# Fitting a minibinder to the helices of an SCP2 domain

The site on this SCP2 domain-containing protein, from a Candidatus Lokiarchaeota archaeon, mixes greasy helical surface with lysines and other polar groups. An 83-residue minibinder had to cover the hydrocarbon without stranding those groups away from water or a partner. All structures and outcomes here were computed, so effects on binding are predictions rather than measurements.

Target: MSVKEKVCVKILMNIMNYASGEITKFDNDFKSRLKGLEETIVWKVGDDISFHTEIKNDTIKGSEGDSENPTLTFEISDVKTALNLFTGKIDIVDSMDKIKIIGNAEKVQKLNFILDTVKEYIGDLSNR

Starting binder: DLLRVIVKFIADTFLEEYPDTDDPEEIISAFEFLLDVLKDLGFPGFDPDFPFAELLKDAFENSESLKEAMKKFVKAADDLFNS

This is the structural model for those sequences.
């Protein structure tokens, strides 16, 4: 794993956590779909990268590092798979052979809309 | 502004992952790789034809350390966003 790929994944994960939280401030439909969701998600990419995302009180926050007592953990086998996931080239559901899910896998389908929504808004957020 | 936040994430992450004495050419190459990924994500401000790579190269040419270069890069990008 090269340092440049590791740096790229870290930057993308920070962007995704930040953008998803910002969308909740102005997209009422997106915020409404978060209602009742309480998740602590840990993301592991290869051996070296950990991020967490907290969904609570109709908000999304996250940063680098592990979290205690996650409700859901995604173990992504390599940096390239993570890049494809976060750029929207693949879905979590369609890549189950490269993404290990620890926790209640039924939740994955309920949470997939978050990534889709961030991808749709990226251009708009960039131009503001 | 999302672009300003992204520039901050870039600077902080590069400073975290690369030692201050690392080769500038390797860091610039990594930055250009990142720009291609951001273009694929649909960020028009990070198109390879936008001057971010040149801003980083200029920052390195006028700096004695990675930390100094990244501070200059962040400032130059911020000035561009305000213009």
């Amino acid at each position: 794993m090269s340092v440049k790929e590791k740096v790229c994944v870290k930057i993308l994960m920070n962007i995704m956590n930040y953008a998803s939280g910002e969308i909740t401030k102005f997209d009422n439909d997106f915020k409404s779909r978060l209602k009742g969701l309480e998740e602590t998600i840990v993301w592991k990419v290869g051996d070296d990268i950990s991020f967490h995302t907290e969904i609570k009180n109709d908000t999304i926050k996250g940063s680098e590092g592990d979290s205690e007592n996650p409700t859901l953990t995604f173990e992504i086998s390599d940096v390239k798979t993570a890049l494809n996931l976060f750029t929207g080239k693949i879905d979590i559901v369609d890549s189950m052979d490269k993404i290990k899910i620890i926790g209640n896998a039924e939740k994955v389908q309920k949470l997939n809309f978050i990534l889709d929504t961030v991808k749709e808004y990226i251009g708009d957020l960039s131009n503001r | 502004d999302l672009l300003r936040v992204i520039v901050k994430f870039i600077a902080d992450t590069f400073l975290e992952e690369y030692p201050d004495t690392d080769d500038p050419e390797e860091i610039i190459s990594a930055f250009e790789f990142l720009l291609d990924v951001l273009k694929d994500l649909g960020f028009p401000g990070f198109d390879p034809d936008f001057p971010f790579a040149e801003l980083l190269k200029d920052a390195f040419e006028n700096s004695e350390s990675l930390k100094e270069a990244m501070k200059k890069f962040v400032k130059a990008a911020d000035d561009l966003f305000n213009s």

Mutations are always in the binder, and each design was compared with the parent sequence, the best one up to that point.

## 1. Leu34→His and Phe43→Asp

Leu34, on the binder's second helix, lay against target Cys8 and Ile11, while loop residue Phe43 touched target Ile122. The modelled interface deteriorated sharply, and no reliable binding mode emerged. Placing polar groups against two nonpolar patches was probably too costly.

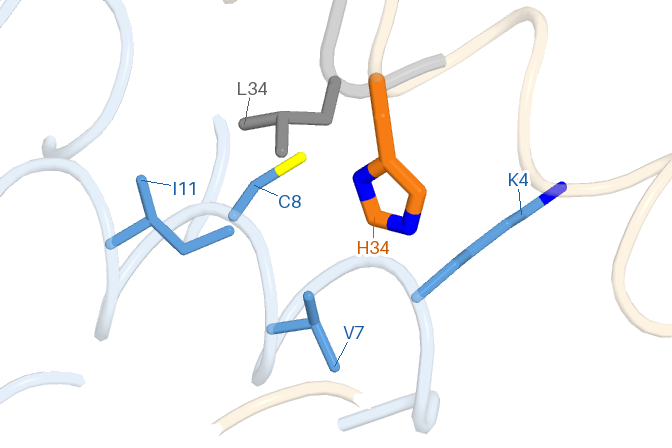
Leu34→His beside target Cys8 and Ile11, with old side chains gray, new ones orange and target residues blue in all close-ups. In every panel, a dashed line is a polar contact in that particular model; the discussion ignores those that don't recur across predictions.

## 2. Phe9→Leu and Phe43→Met

Phe9, on the first helix, covered target Asn14, Ile15 and Tyr18, and Phe43 met target Ile122. This pair caused a large deterioration in the modelled interface. Leu9 fell short of Tyr18 and Met43 found no lasting partner, suggesting that hydrophobicity could not substitute for shape.

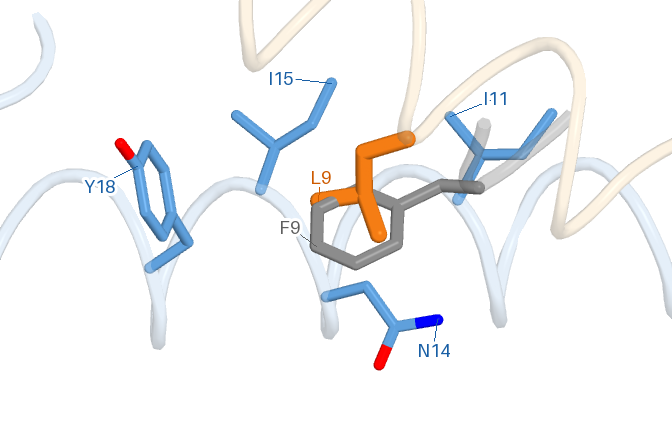
Phe9→Leu with target Asn14, Ile15 and Tyr18.

## 3. Phe9→Tyr, Tyr18→Phe and Leu38→Val

Phe9 sat on the same patch, the binder's own Tyr18 rested on target Val3 and Val7, and Leu38 grazed target Leu12 and Ile15. Again the modelled interface deteriorated badly. Tyr9 kept its neighbours, but Phe18 lost Val7 and Val38 lost touch with the target. Looser packing may have been responsible.

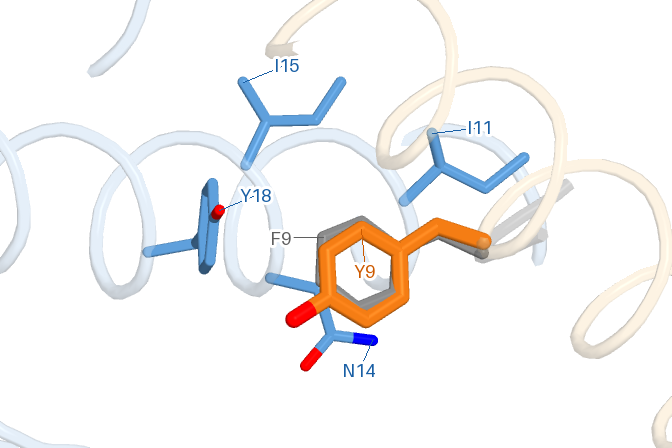
Phe9→Tyr among target Ile11, Asn14, Ile15 and Tyr18.

## 4. Leu3→Phe, Glu17→Asp and Phe33→Val

Leu3 touched target Ser126, Glu17 formed salt bridges with target Lys6 and Lys10, and Phe33 spanned target Lys4, Glu5, Cys8 and Leu83. The modelled interface deteriorated greatly. Phe3 moved to Leu125, Asp17 lost Lys6, and Val33 only brushed Lys4. Both shortened side chains apparently lacked the necessary reach.

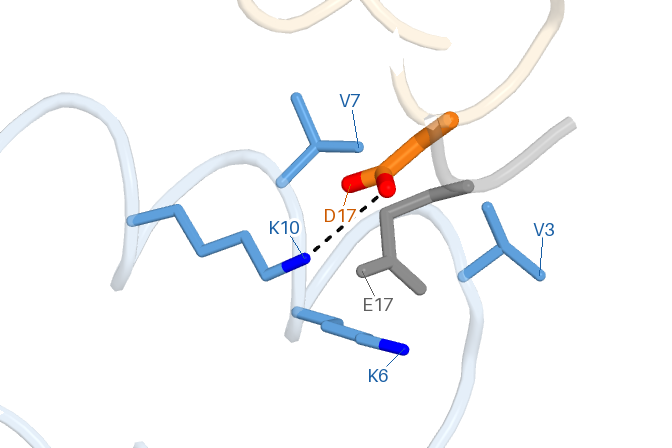
Glu17→Asp near target Lys6 and Lys10.

## 5. Leu3→Asn and Thr13→Glu

Leu3 leaned on target Ser126, and Thr13, midway along the first helix, contacted target Val7, Lys10 and Ile11. The modelled interface improved, making this the parent sequence.

Glu13 gave up Val7 but gained a salt bridge to Lys10 and a hydrogen bond to target Asn14, while Asn3 had no consistent contact. The new polar bonds plausibly outweighed repulsion from nearby target Glu64, although neither mutation was tested alone.

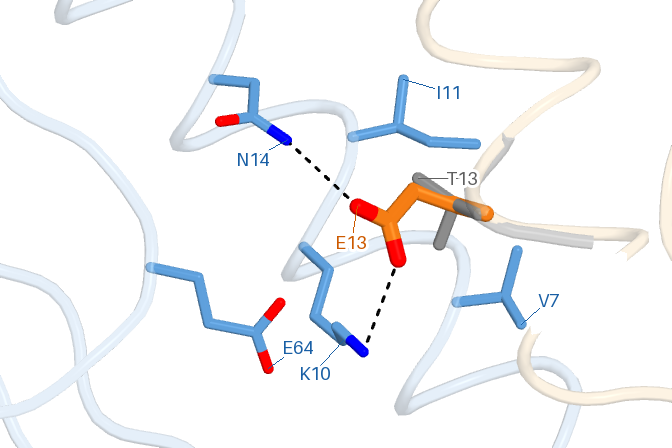
Thr13→Glu with target Lys10, Asn14 and Glu64.

## 6. Leu2→Phe and Pro44→Asp

Leu2, near the binder's N-terminus, touched target Tyr18 and Leu125, and loop residue Pro44 rested on target Ser126. The modelled interface was essentially unchanged, so the parent sequence stayed. Phe2 additionally reached Ala19, Ile122 and Ser126, and Asp44 hydrogen-bonded to target Asn127. Losing proline's rigidity may have offset these gains.

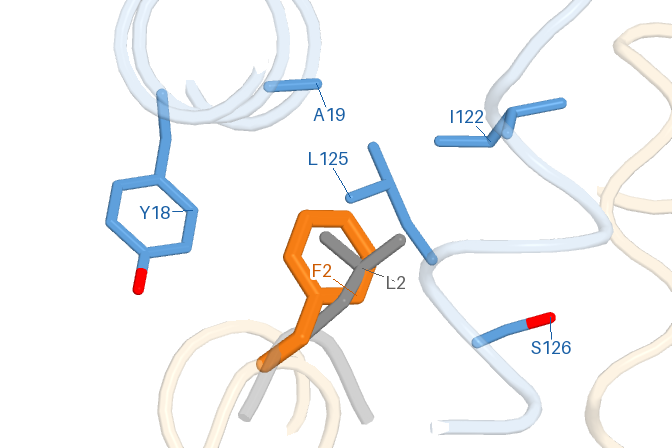
Leu2→Phe against target Tyr18, Ala19, Ile122, Leu125 and Ser126.

## 7. Phe43→Leu and Gly45→Pro

In this parent sequence, Phe43 only skimmed target Ile122 and Ser126, and Gly45 had no regular partner. The modelled interface deteriorated. Leu43 settled onto Ile122 and Pro45 stayed clear of the target, so contacts did not explain the loss. Proline may have restricted a loop that needed glycine's freedom.

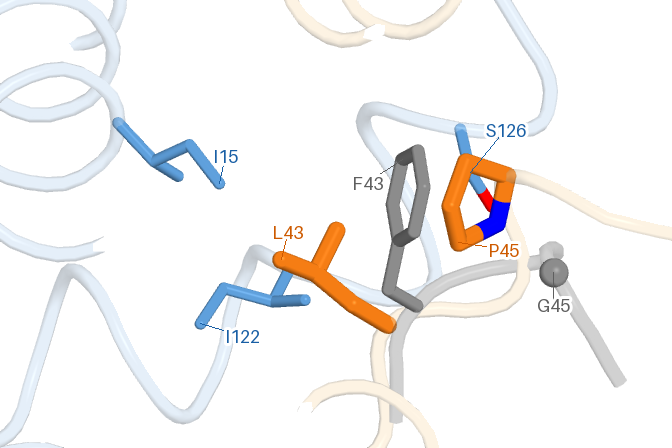
Phe43→Leu and Gly45→Pro near target Ile122 and Ser126.

## 8. Val5→Tyr and Glu13→Asp

Val5 touched target Tyr18, while Glu13 bridged to target Lys10 and hydrogen-bonded to Asn14. A steep deterioration of the modelled interface followed. Tyr5 still met Tyr18, and Asp13 kept the hydrogen bond but lost the salt bridge. Aspartate, one methylene shorter, probably held its charge less usefully, though the bulky tyrosine could share the blame.

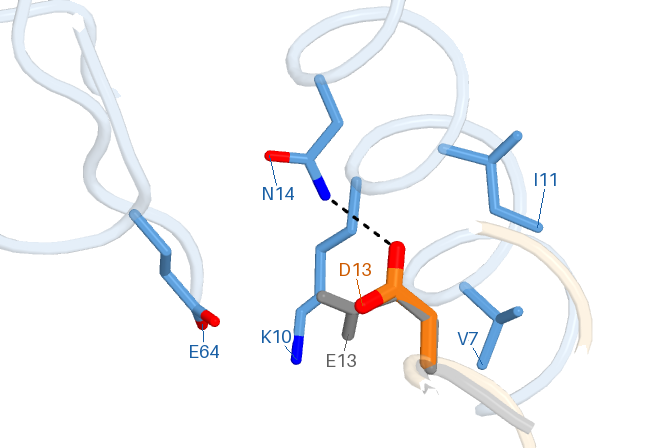
Glu13→Asp with target Lys10, Asn14 and Glu64.

## 9. Phe9→Leu and Ile10→Gln

Phe9 covered target Asn14, Ile15 and Tyr18, and Ile10 sat against target Ile11. The modelled interface deteriorated severely, leaving no trustworthy placement. Shrinking the ring and putting an amide beside Ile11 likely undermined the hydrophobic centre.

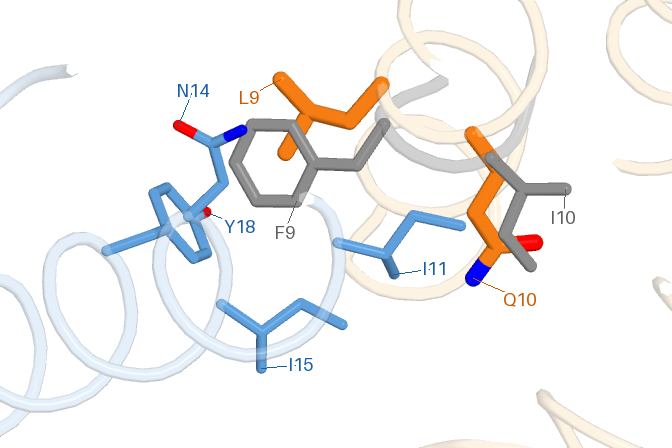
Phe9→Leu and Ile10→Gln by target Ile11, Asn14, Ile15 and Tyr18.

## 10. Val5→Ile and Asp40→Glu

Val5 contacted target Tyr18. Asp40, on the second helix, nestled against target Thr87 and Lys89, forming a salt bridge with the latter. Conservative as the mutations were, the modelled interface deteriorated. Ile5 kept Tyr18, while Glu40 retained the bridge but lost the packing. The shorter acid seemed to fit better here.

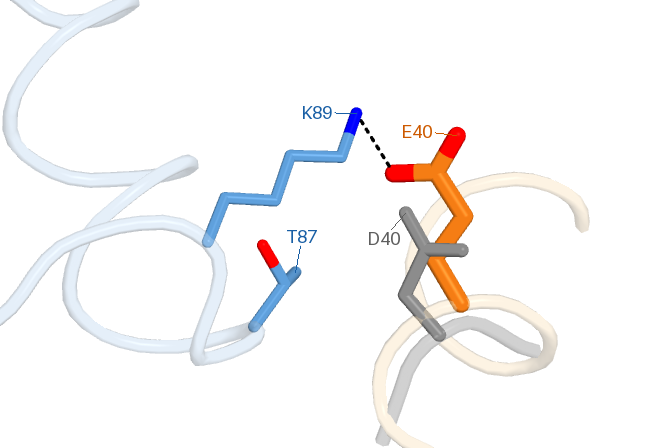
Asp40→Glu beside target Thr87 and Lys89.

## 11. Val37→Leu and Leu38→Phe

On the second helix, Val37 touched target Cys8 and Leu83, and Leu38 just reached target Ile15. With both enlarged, the modelled interface deteriorated. Leu37 kept the same partners and Phe38 lay more fully on Ile15. Contacts offered no explanation, though crowding was possible.

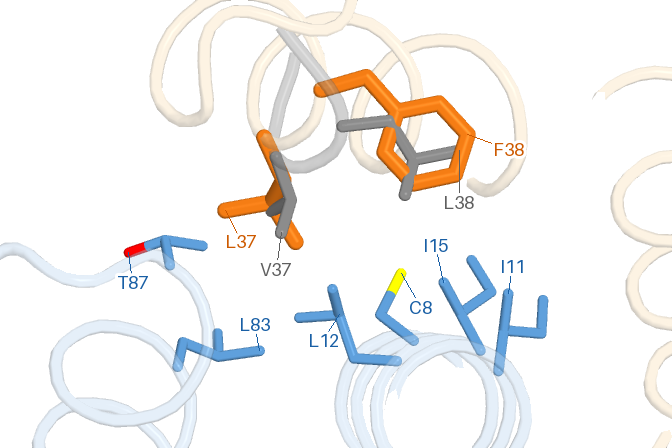
Val37→Leu and Leu38→Phe near target Cys8, Ile15 and Leu83.

## 12. Val5→Phe, Glu17→Trp and Leu34→Ser

Val5 met target Tyr18, Glu17 paired with target Lys6 and Lys10, and Leu34 covered target Cys8 and Ile11. The modelled interface deteriorated heavily, and the binder shifted. Phe5 spread onto Asn14 and Ile15, while Phe9 lost Ile15 and Tyr18, perhaps displaced by it. Trp17 could form no salt bridges, and Ser34 hydrogen-bonded to the Cys8 backbone but left Ile11.

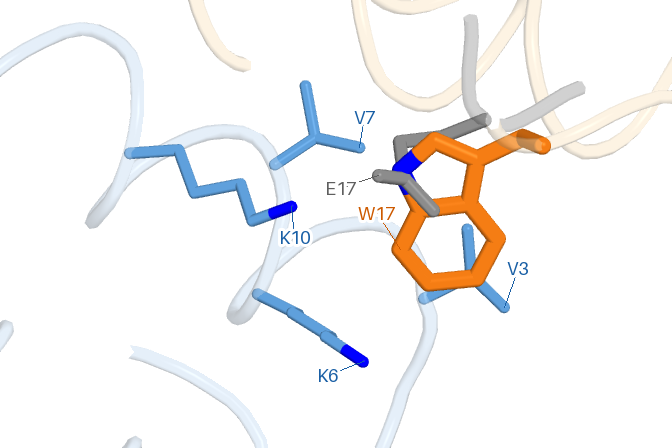
Glu17→Trp with target Lys6, Val7 and Lys10.

## 13. Ile10→Asn and Leu41→Tyr

Ile10 touched target Ile11, and Leu41, ending the second helix, fitted among target Met16, Thr87 and Ile122. The modelled interface deteriorated so far that no dependable arrangement remained. An amide again probably suited Ile11 poorly, and tyrosine may have been too large for leucine's niche.

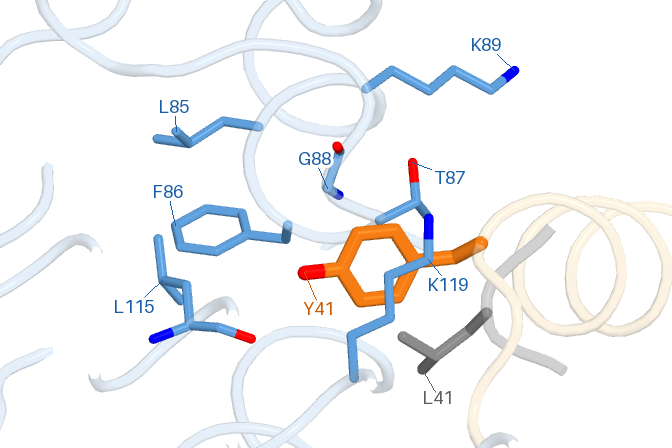
Leu41→Tyr, overlaid on the parent sequence's pose, near target Phe86, Thr87 and Lys119.

## 14. Glu17→Trp, Leu34→Ile and Asp40→Ala

Glu17 engaged target Lys6 and Lys10, Asp40 engaged target Lys89, and Leu34 lay on target Cys8 and Ile11. The deterioration in the modelled interface was large. Ile34 kept its partners and Trp17 spread across Val3, Lys6, Val7 and Lys10, but Ala40 lost contact. Extra packing apparently could not replace the missing salt bridges.

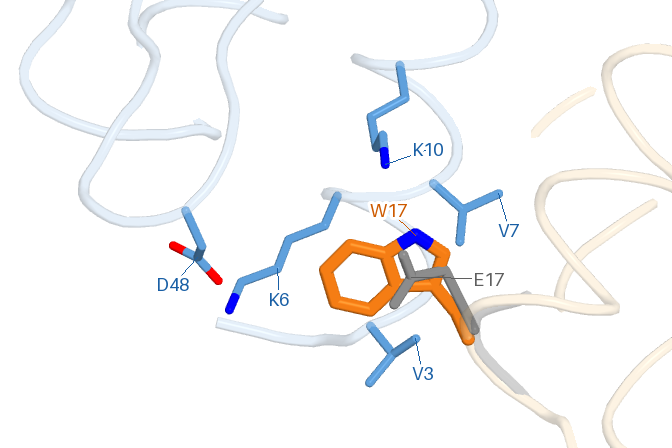
Glu17→Trp among target Val3, Lys6, Val7 and Lys10.

## 15. Ile6→Val, Glu16→Asn and Glu17→Lys

Ile6 rested on target Ile15, both glutamates paired with target Lys10, and Glu17 also reached Lys6. The modelled interface deteriorated drastically, with no credible docking position. Removing these acids and aiming a positive charge at the lysines was a likely cause, possibly compounded by the smaller Val6.

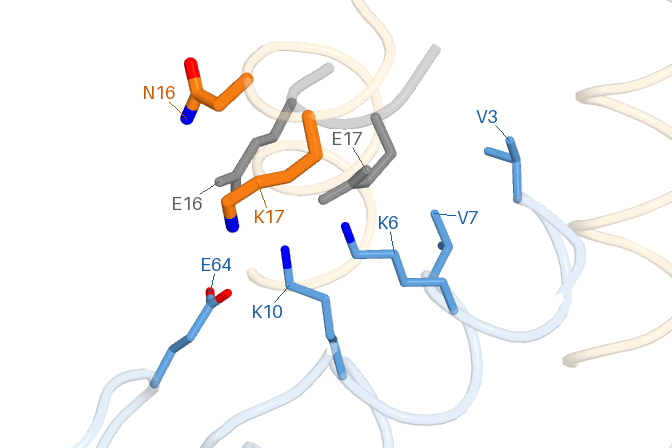
Glu17→Lys and Glu16→Asn, overlaid on the parent sequence's pose, near target Lys6, Lys10 and Glu64.

## 16. Leu2→Phe, Val37→Asn and Phe43→Leu

Leu2 touched target Tyr18 and Leu125, Val37 contacted target Cys8 and Leu83, and Phe43 skimmed target Ile122 and Ser126. The modelled interface improved, and all three mutations were kept.

Phe2 again extended to Ala19, Ile122 and Ser126, and Leu43 settled on Ile122. Asn37 kept only Cys8, while binder Phe33 picked up Leu83 and Asp40 gained a backbone hydrogen bond with target Lys119. Fuller coverage of Ile122 may have helped, but Phe2 and Leu43 had each appeared earlier without a net gain, so no single mutation could be credited.

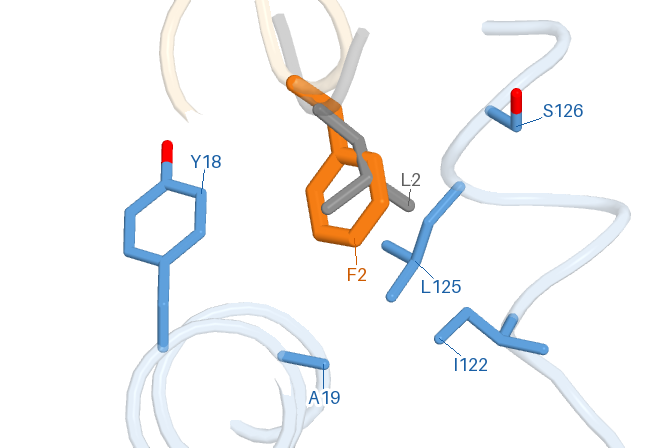
Leu2→Phe with target Tyr18, Ala19, Ile122, Leu125 and Ser126.

## What this target wants from a binder

Design 16 was the best overall, with a confidently modelled interface greatly improved over the start. It carried Leu2→Phe, Leu3→Asn, Thr13→Glu, Val37→Asn and Phe43→Leu, and in this model Asn3 hydrogen-bonded to target Ser126.

Final binder: DFNRVIVKFIADEFLEEYPDTDDPEEIISAFEFLLDNLKDLGLPGFDPDFPFAELLKDAFENSESLKEAMKKFVKAADDLFNS

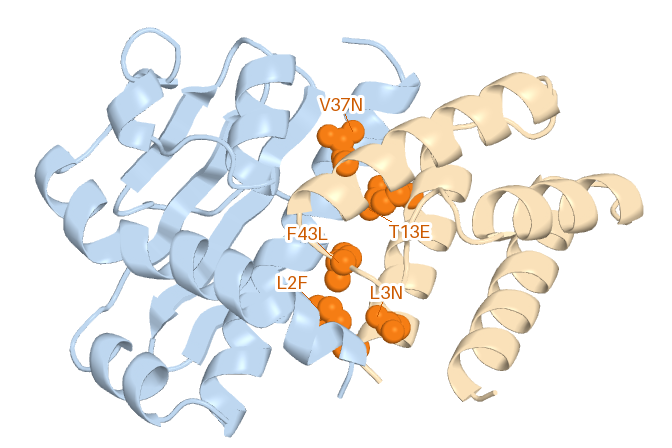
The final complex, with the target pale blue, the binder pale orange and side chains that differ from the start as orange spheres.

The predictions favored a hydrophobic centre of binder Ile6, Phe9, Ile10, Phe14 and Leu34 over target Val7, Cys8, Ile11, Ile15 and Tyr18. Binder Phe33 extended it toward target Leu83, while Phe2, Leu41 and Leu43 gathered around target Ile122.

At the edges, they favored acids of the appropriate length: glutamates at binder positions 13, 16 and 17 facing target Lys6 and Lys10, and aspartate at 40 facing target Lys89. Asparagine was accepted at 3 and 37.

They disfavored designs with polar residues at binder positions 10 or 34, smaller side chains at 9 or 33, added bulk at 5 or 41, proline at 45, or lost salt bridges. Because every design combined mutations, these preferences remained inferences.